Engineer: An arginine projects from a helix at the binding site of our target, a DUF1330 domain-containing protein from Actinomycetes. The binder is a nanobody.

The target sequence: MTIQLCVLLWARPGRADAMAAYEDTVLALLGEHDGRLLQRARTAPGAPDGVPDETQLIEFAGQAGFDGFLADPRRAALSSERDAAIARTELYPVTLDRA

The starting binder: QLQLQESGPGLVKPSETLSLTCTVSGGSVSQGLYFWSWIRQPPGKGLEWIGHILGFGFTNYNPSLENRVTISVDTSKNQFSLKLSSVTAADTAVYYCARGNVYSRNPLGFDYRGQGTLVTVSS

This is the structural model for those sequences.
């Protein structure tokens, strides 16, 4: 069963570039777990306080891929970089409709 | 069968950090589509959702607590943990760890829960 996810990310003050670099690294792991990045949106400059800095739409072919991605030790090894750059992350399942 | 067991100090001094660990057996903390949650029940009150985690790096916190709460996972020990900083007497409660399905719209709609552990904040 395909799993589709929406991920919302907020960078710590002054850390948007570090967050983007961390996300570049972890998103590159998706393919090894039968996952793929469908869309990656960065919030435009000047947005109101409280909106996420980045929104991602991600898909896995099945549960085993998602489990493997969540447990990948390369993501665990980046925990310090993540904590220094990202203030808040939200993730929830979605159904992606054709536009 | 999945089992969850809370552990940690039952007495915490005001202004210090409450630290609890949930040990998971019969399943994996890294299994996707499950949130690993902390909830609490203050004396004489209803259940309050504290927050949850899904694998490394995917957390949500109750907005009323989010500046004092950290939830983390340790996949090597199959555990997840709660740290609640700057505690006061209002943080005295029975604390439970729990698992919920990510498709549930009820943050208290868990399918497994620990027995709970009383944490008292007192001098």
């Amino acid at each position: 069963m395909t799993i589709q996810l929406c991920v919302l990310l907020w960078a710590r003050p002054g850390r948007a570039d570090a967050m983007a670099a961390y996300e570049d690294t972890v998103l590159a792991l998706l393919g090894e777990h039968d996952g793929r990045l469908l869309q990656r949106a960065r919030t435009a400059p000047g947005a109101p306080d409280g909106v996420p800095d980045e929104t991602q739409l991600i898909e896995f072919a099945g549960q085993a891929g998602f489990d493997g991605f969540l447990a990948d030790p390369r993501r665990a090894a980046l925990s310090s970089e993540r904590d220094a750059a990202i203030a808040r992350t939200e993730l929830y399942p979605v159904t992606l409709d054709r536009a | 069968q999945l089992q969850l067991q809370e552990s940690g100090p039952g007495l915490v001094k005001p202004s210090e950090t409450l630290s609890l660990t949930c040990t998971v057996s019969g399943g994996s903390v890294s299994q996707g589509l499950y949130f690993w949650s902390w909830i609490r029940q203050p004396p004489g009150k209803g259940l309050e959702w504290i927050g949850h985690i899904l694998g490394f790096g995917f957390t949500n916190y109750n907005p009323s607590l989010e500046n004092r709460v950290t939830i983390s996972v340790d996949t090597s020990k199959n555990q997840f943990s709660l740290k609640l900083s700057s505690v006061t007497a209002a943080d005295t409660a029975v604390y439970y760890c729990a698992r919920g399905n990510v498709y549930s719209r009820n943050p208290l709609g868990f399918d497994y829960r620990g027995q709970g552990t009383l944490v008292t904040v007192s001098s």

Analyst: That arginine is target R75. Numbering runs sequentially along each chain, with no antibody scheme. Every structure and outcome here is a computed view of the interface, not a laboratory measurement.

Engineer: The start is our running best. What is expected from G to S at position 32, F to G at position 56 and F to Y at position 58?

Analyst: Binder G32's backbone hydrogen-bonds to target Q63 and D67. Binder F56 rests on target A71, R75 and A76, and binder F58 on target L70, T89 and L91. Binding is likely impaired. No reliable pose emerges, so the cause is unclear.

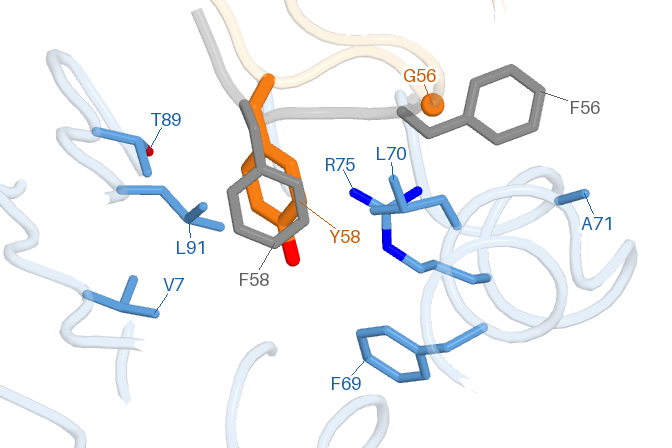
Swaps F to Y at position 58 and F to G at position 56 near target L70, R75 and L91, with old side chains gray, new ones orange and target residues blue. Each close-up shows one of several predicted models, with close polar atoms joined by dashes; the text follows the consensus of the predictions, so the two can differ.

Engineer: Do L to G at position 33 and F to S at position 56 affect binding at all?

Analyst: Binder L33 touches target I3, Q63 and F66, while binder F56 lies against target R75. Yes, predicted binding weakens. The pose is uncertain, but removing two large side chains probably sacrifices hydrophobic contact.

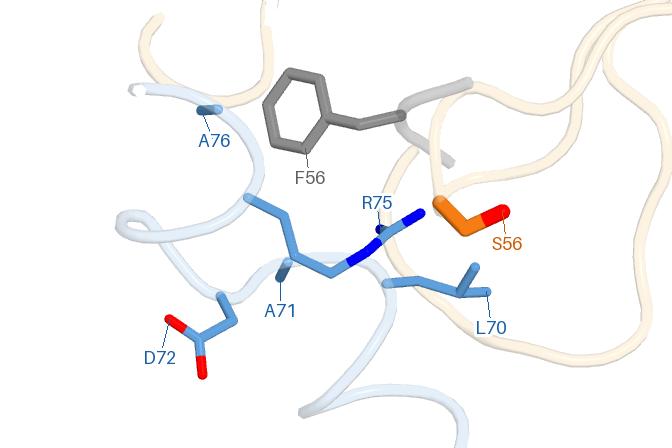
F to S at position 56, overlaid on the earlier pose near target A71, R75 and A76.

Engineer: Is binding poorer, stronger or comparable with F to L at position 35 and F to W at position 58?

Analyst: Binder F35 grazes target L91, part of the patch under binder F58. It is predicted to be poorer. There is no dependable pose, though tryptophan may be too bulky for that patch.

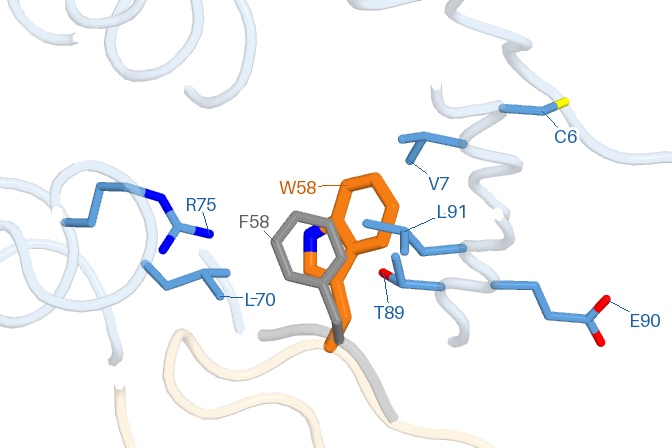
F to W at position 58, overlaid on the earlier pose near target L70, T89 and L91.

Engineer: Would G to R at position 32 with L to A at position 54 hurt or help?

Analyst: Binder G32 bonds to target Q63 and D67, and binder L54 sits against target L70 and L91. The pair likely hurts. With the pose unresolved, I can only suggest that arginine crowds the helix or alanine leaves a gap.

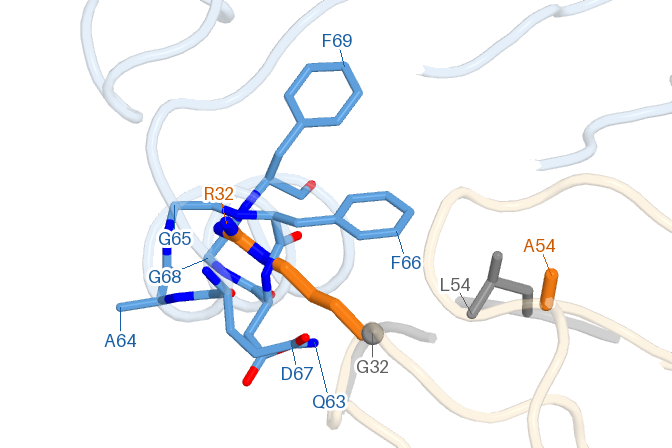
G to R at position 32 and L to A at position 54, overlaid on the earlier pose near target Q63, F66 and D67.

Engineer: My budget covers only improvements. Does G to D at position 55 with F to S at position 56 qualify?

Analyst: Binder G55 brushes target L70, and binder F56 covers target A71, R75 and A76. It doesn't; expected binding drops, and the start remains the running best. No trustworthy pose shows why.

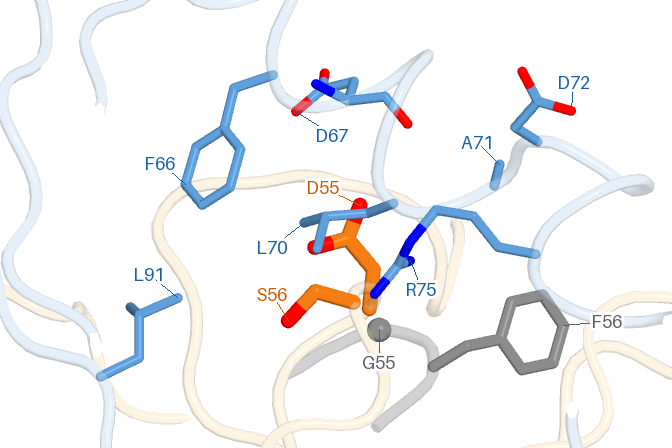
F to S at position 56 and G to D at position 55, overlaid on the earlier pose near target L70 and R75.

Engineer: What is the forecast for S to F at position 30 with V to I at position 102?

Analyst: Binder S30 touches target A71, and binder V102 touches target P93. Binding likely improves, making this the running best. Both new residues keep those partners, perhaps burying more nonpolar surface, although binder L33 loses target F66 and binder G57 loses its backbone bond to target R82.

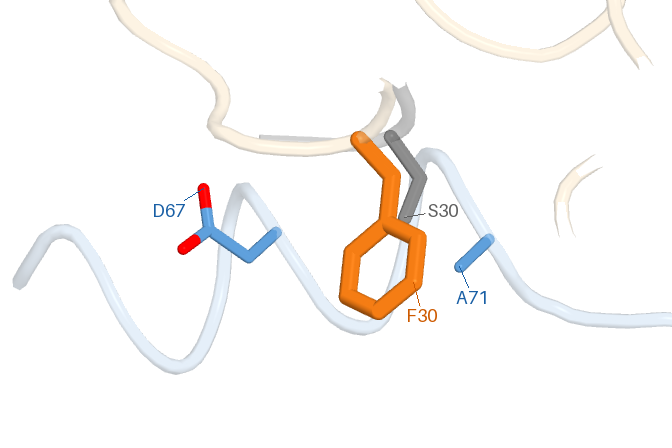
S to F at position 30, beside target D67 and A71.

Engineer: Does anything change with F to L at position 30 and F to E at position 56?

Analyst: Binder F30 meets target A71. Binder F56 touches target A71 and A76, and its backbone bonds to target L70 and R75. Not really; the prediction is neutral, so neither swap is kept. Binder L30 still meets target A71, and binder E56 forms a salt bridge with target R82, which may offset the lost contacts.

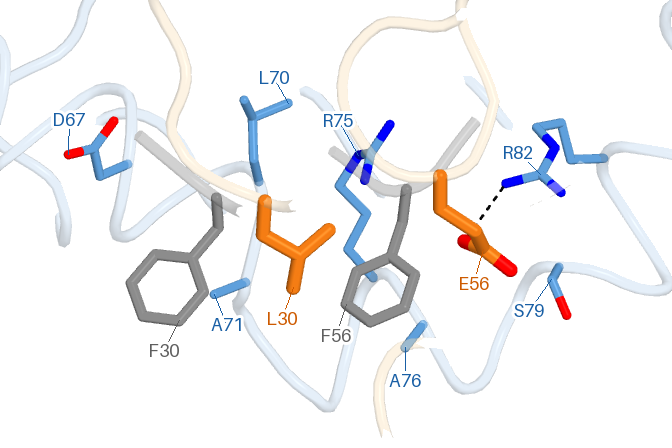
F to E at position 56 and F to L at position 30, near target A71, R75 and R82.

Engineer: What is your opinion of F to K at position 30, L to Y at position 54 and F to H at position 56?

Analyst: Binder F30 and F56 share target A71, while binder L54 contacts target L70 and L91. Modelled binding is far poorer, with no convincing pose. Tyrosine might overfill leucine's space, but any of the swaps could be responsible.

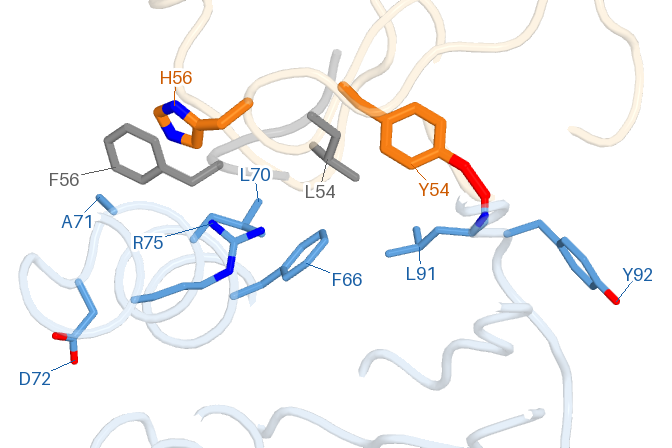
F to H at position 56 and L to Y at position 54, near target L70, R75 and L91.

Engineer: Is F to L at position 30 with F to G at position 56 likely to help or hurt?

Analyst: Both old rings lean on target A71, and binder F56 also reaches target A76. It likely hurts badly, and the pose is unresolved. Only position 56 separates this from the neutral glutamate design, so glycine is the liability, perhaps because it loosens the loop.

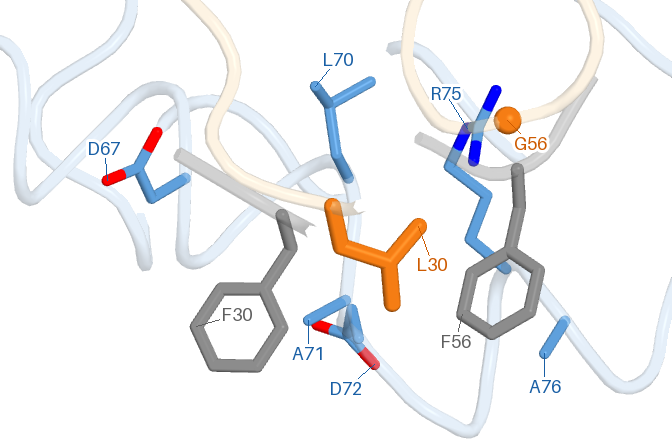
F to G at position 56 and F to L at position 30, near target A71, R75 and A76.

Engineer: Does F to L at position 30 with G to E at position 57 earn a place in the budget?

Analyst: Binder F30 rests on target A71, while binder G57 only skims target R82 and T89. It does; predicted binding rises sharply, and this becomes the running best. Binder E57 forms a salt bridge with target R75 and lies against target R82. Binder T59 pairs backbones with target T89, and binder L54 gains target F66, though binder F56 loses its bond to target R75.

Placing an acid between two arginines plausibly explains the gain, since binder L30 merely retains target A71, but neither swap appears alone.

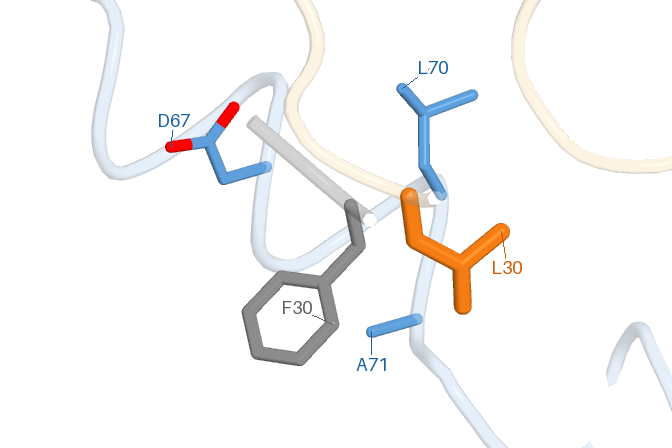
F to L at position 30, beside target D67, L70 and A71.

Engineer: On that background, what is expected of F to G at position 56 with F to Y at position 58?

Analyst: Binder F56 now touches target R75, A76 and R82, and binder F58 nestles among target V7, L70, T89 and L91. Binding is likely impaired. The glycine holds no lasting contact and the tyrosine loses target L70. Binder E57 gains a bridge to target R82 but nears the like-charged target E23. Lost packing and repulsion may both contribute.

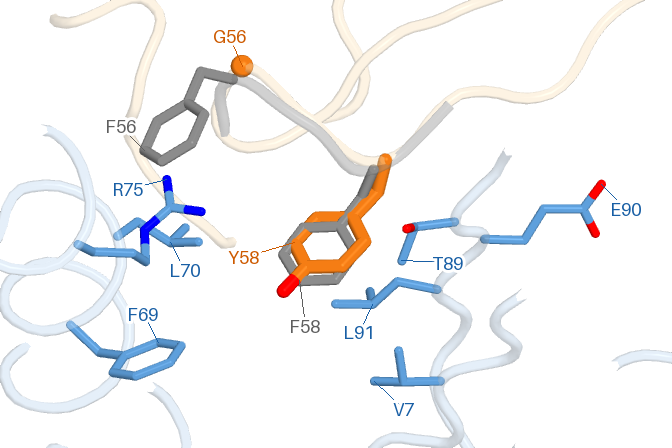
F to Y at position 58 and F to G at position 56, near target V7, L70 and L91.

Engineer: Do F to W at position 35 and F to Y at position 56 make any difference?

Analyst: Binder F35 hardly reaches target L91, and binder F56 spans target R75, A76 and R82. Not really; computed binding is similar, and the running best stands. The tryptophan settles against target L91 and the tyrosine keeps only target A76. Binder L54 loses target L91 and binder F58 loses target L70, so gains and losses may cancel.

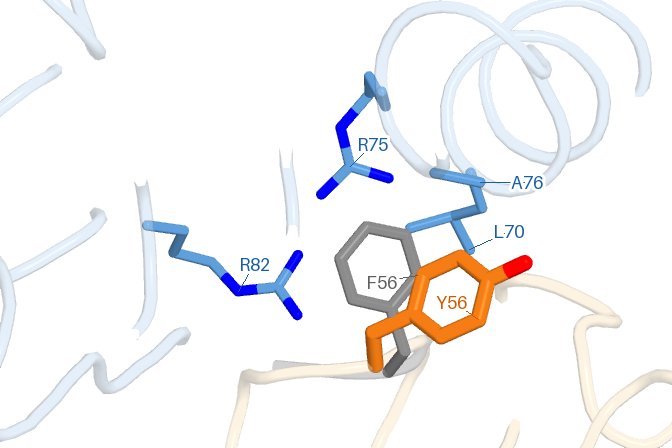
F to Y at position 56, near target R75, A76 and R82.

Engineer: Is binding stronger, poorer or comparable with Q to H at position 31, F to M at position 56 and I to M at position 102?

Analyst: Binder Q31 grazes target Q63, D67 and L70, binder F56 meets target A76 and both arginines, and binder I102 touches target P93. It is predicted to be comparable, so nothing carries forward. Binder H31 contacts target Q63, binder M56 keeps target A76, and binder M102 reaches target L5, F66 and P93. Binder L33 leaves target I3 and Q63, possibly offsetting those additions.

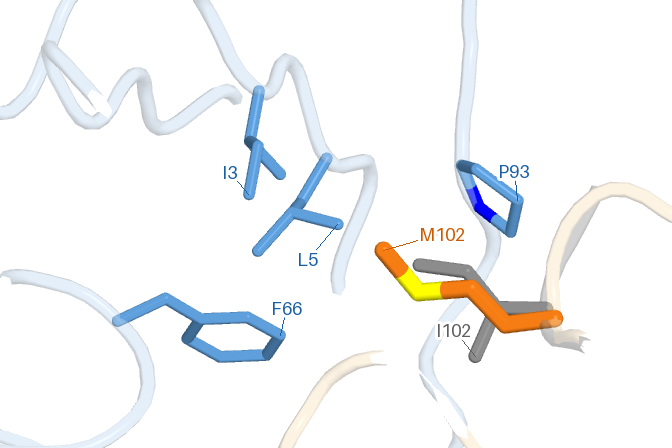
I to M at position 102, near target L5, F66 and P93.

Engineer: Would L to V at position 30 with N to M at position 60 hurt or help?

Analyst: Binder L30 touches target A71, and binder N60 hydrogen-bonds to target Y92. It likely hurts. Valine keeps its partner, but methionine only brushes target E90, so the hydrogen bond may be lost without compensation.

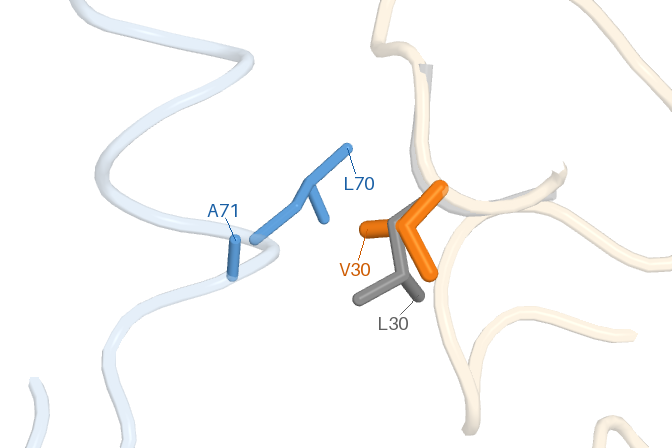
L to V at position 30, beside target L70 and A71.

Engineer: Is L to P at position 30 with G to H at position 55 worth funding?

Analyst: Binder L30 sits on target A71, and binder G55 just reaches target L70. It isn't; expected binding falls steeply. No reliable pose explains this, though adding proline or replacing glycine could distort a loop's backbone.

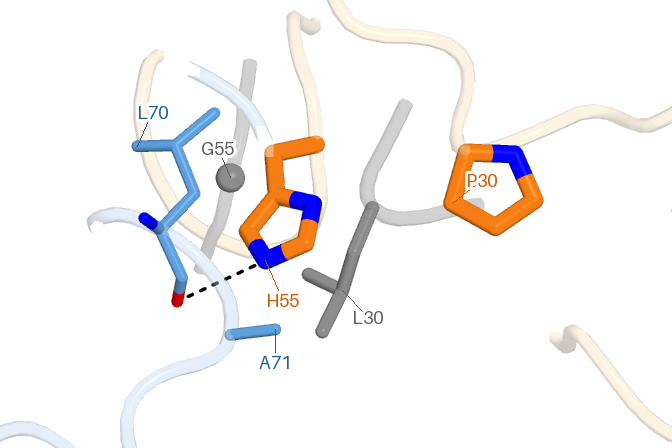
G to H at position 55 and L to P at position 30, near target L70 and A71.

Engineer: Give me the outlook for E to S at position 57, T to H at position 59 and I to R at position 102.

Analyst: Binder E57 bridges to target R75, binder T59 pairs with target T89, and binder I102 rests on target P93. Binding is likely much impaired, and the pose is uncertain. Losing the salt bridge is one plausible cause, and putting a charge against nonpolar proline is another.

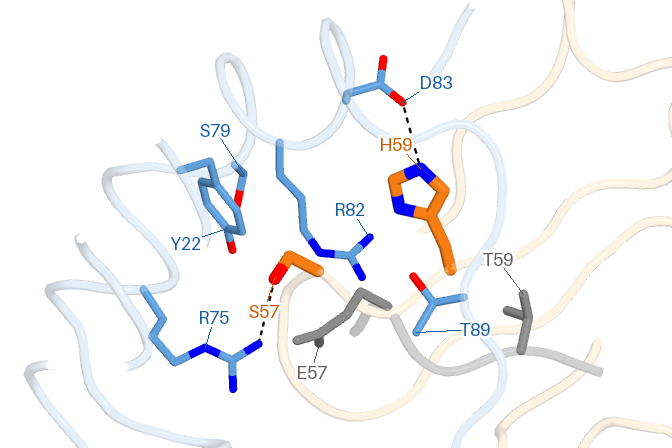
E to S at position 57 and T to H at position 59, near target R75, R82 and T89.

Engineer: Do Q to N at position 31 and F to E at position 56 do anything to binding?

Analyst: Binder Q31 skims target Q63, D67 and L70, and binder F56 lies across target R75, A76 and R82. Yes, predicted binding strengthens, giving a new running best. Binder N31 hydrogen-bonds to target Q63. Binder E56 makes little contact, but binder E57 adds a salt bridge to target R82. Either new bond could help, as could extra negative charge near the arginines.

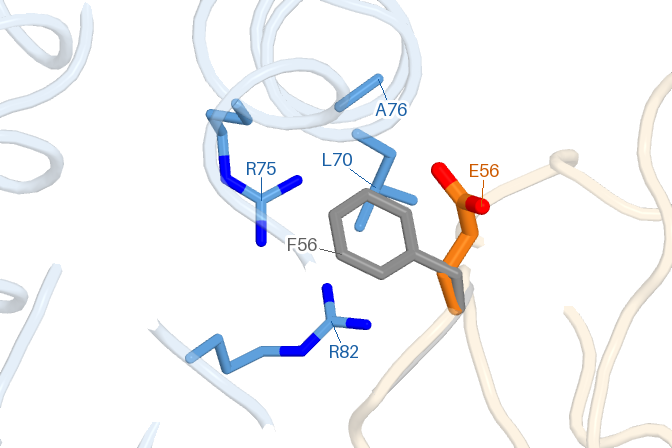
F to E at position 56, near target R75, A76 and R82.

Engineer: How do you judge F to M at position 58 with Y to W at position 103?

Analyst: Binder F58 covers target V7, L70, T89 and L91, and binder Y103 touches target P93. Modelled binding is far poorer. Tryptophan keeps its partner, but methionine misses target V7 and L70. The bridge from binder E57 to target R82 and the pairing of binder T59 with target T89 also vanish. The phenyl ring may brace this loop, though the swaps aren't separated.

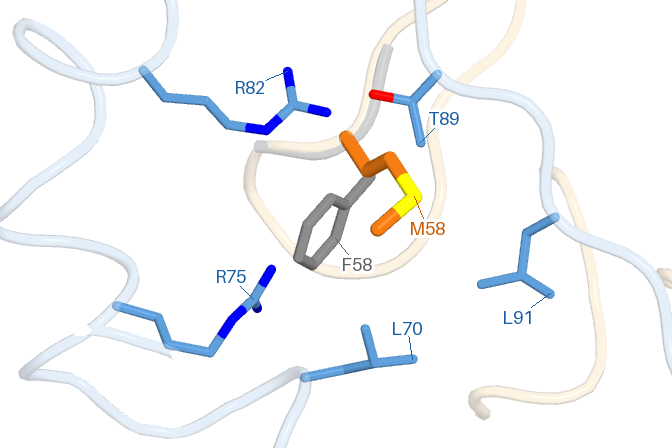
F to M at position 58, with the old binder overlaid on the new pose near target L70, T89 and L91.

Engineer: Do S to P at position 28, N to L at position 60 and G to T at position 100 qualify for the budget?

Analyst: Binder S28 and G100 have no stable target contact, while binder N60 touches target E90 and hydrogen-bonds to target Y92. They qualify; expected binding rises, and this becomes the running best. Binder L60 lies against target E90 and Y92, perhaps replacing the bond with packing that methionine fails to supply. Binder P28 and T100 still lack steady partners, so contacts cannot explain any part they play.

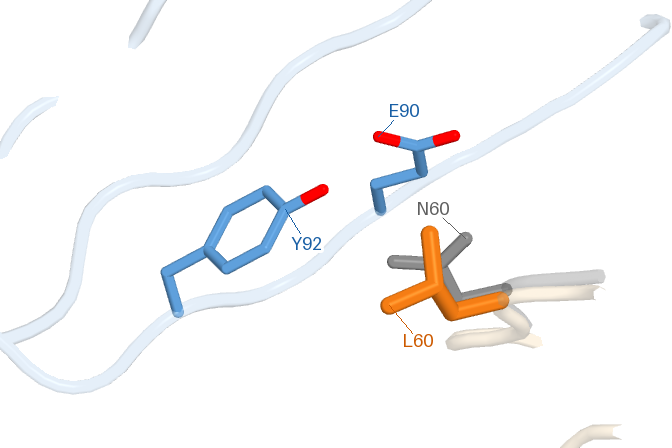
N to L at position 60, beside target E90 and Y92.

Engineer: Which design is best overall?

Analyst: That one, predicted to bind far better than the start. It carries binder P28, L30, N31, E56, E57, L60, T100 and I102.

Its sequence: QLQLQESGPGLVKPSETLSLTCTVSGGPVLNGLYFWSWIRQPPGKGLEWIGHILGEEFTLYNPSLENRVTISVDTSKNQFSLKLSSVTAADTAVYYCARTNIYSRNPLGFDYRGQGTLVTVSS

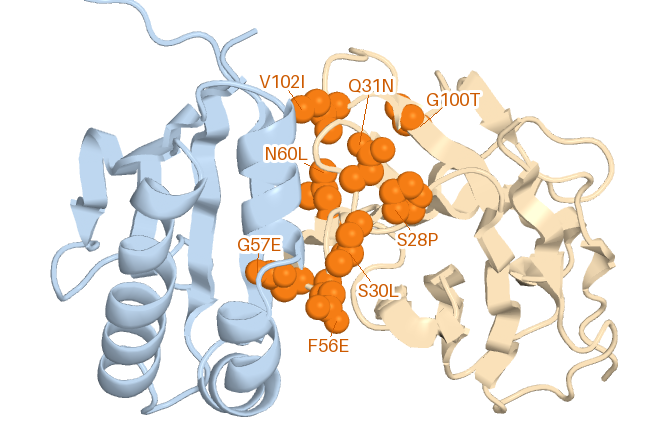
The whole final complex, with the target pale blue, the binder pale orange and side chains that differ from the start as orange spheres.

Engineer: What does this target want from a binder?

Analyst: The predictions favor an interface centered on CDR2, the second binding loop. Glutamate at position 57 pairs with target R75 and R82, while leucine at 54 and phenylalanine at 58 cover the hydrophobic patch around target L70 and L91. The backbone at position 59 bonds to target T89, and leucine at 60 meets target Y92.

Around that core, they favor hydrophobic side chains at positions 30 and 102 for target A71 and P93, and hydrogen bonds from binder N31 and G32 to target Q63 and D67. Binder Y103 also contacts target M1 and P93, and framework residue E66 of the binder bridges to target R88. Position 56 accepts glutamate, phenylalanine, tyrosine or methionine.

They disfavor glycine or serine at 56, proline at 30, and replacing binder G32, L54, G55 or F58, although most of those warnings rest on combined swaps.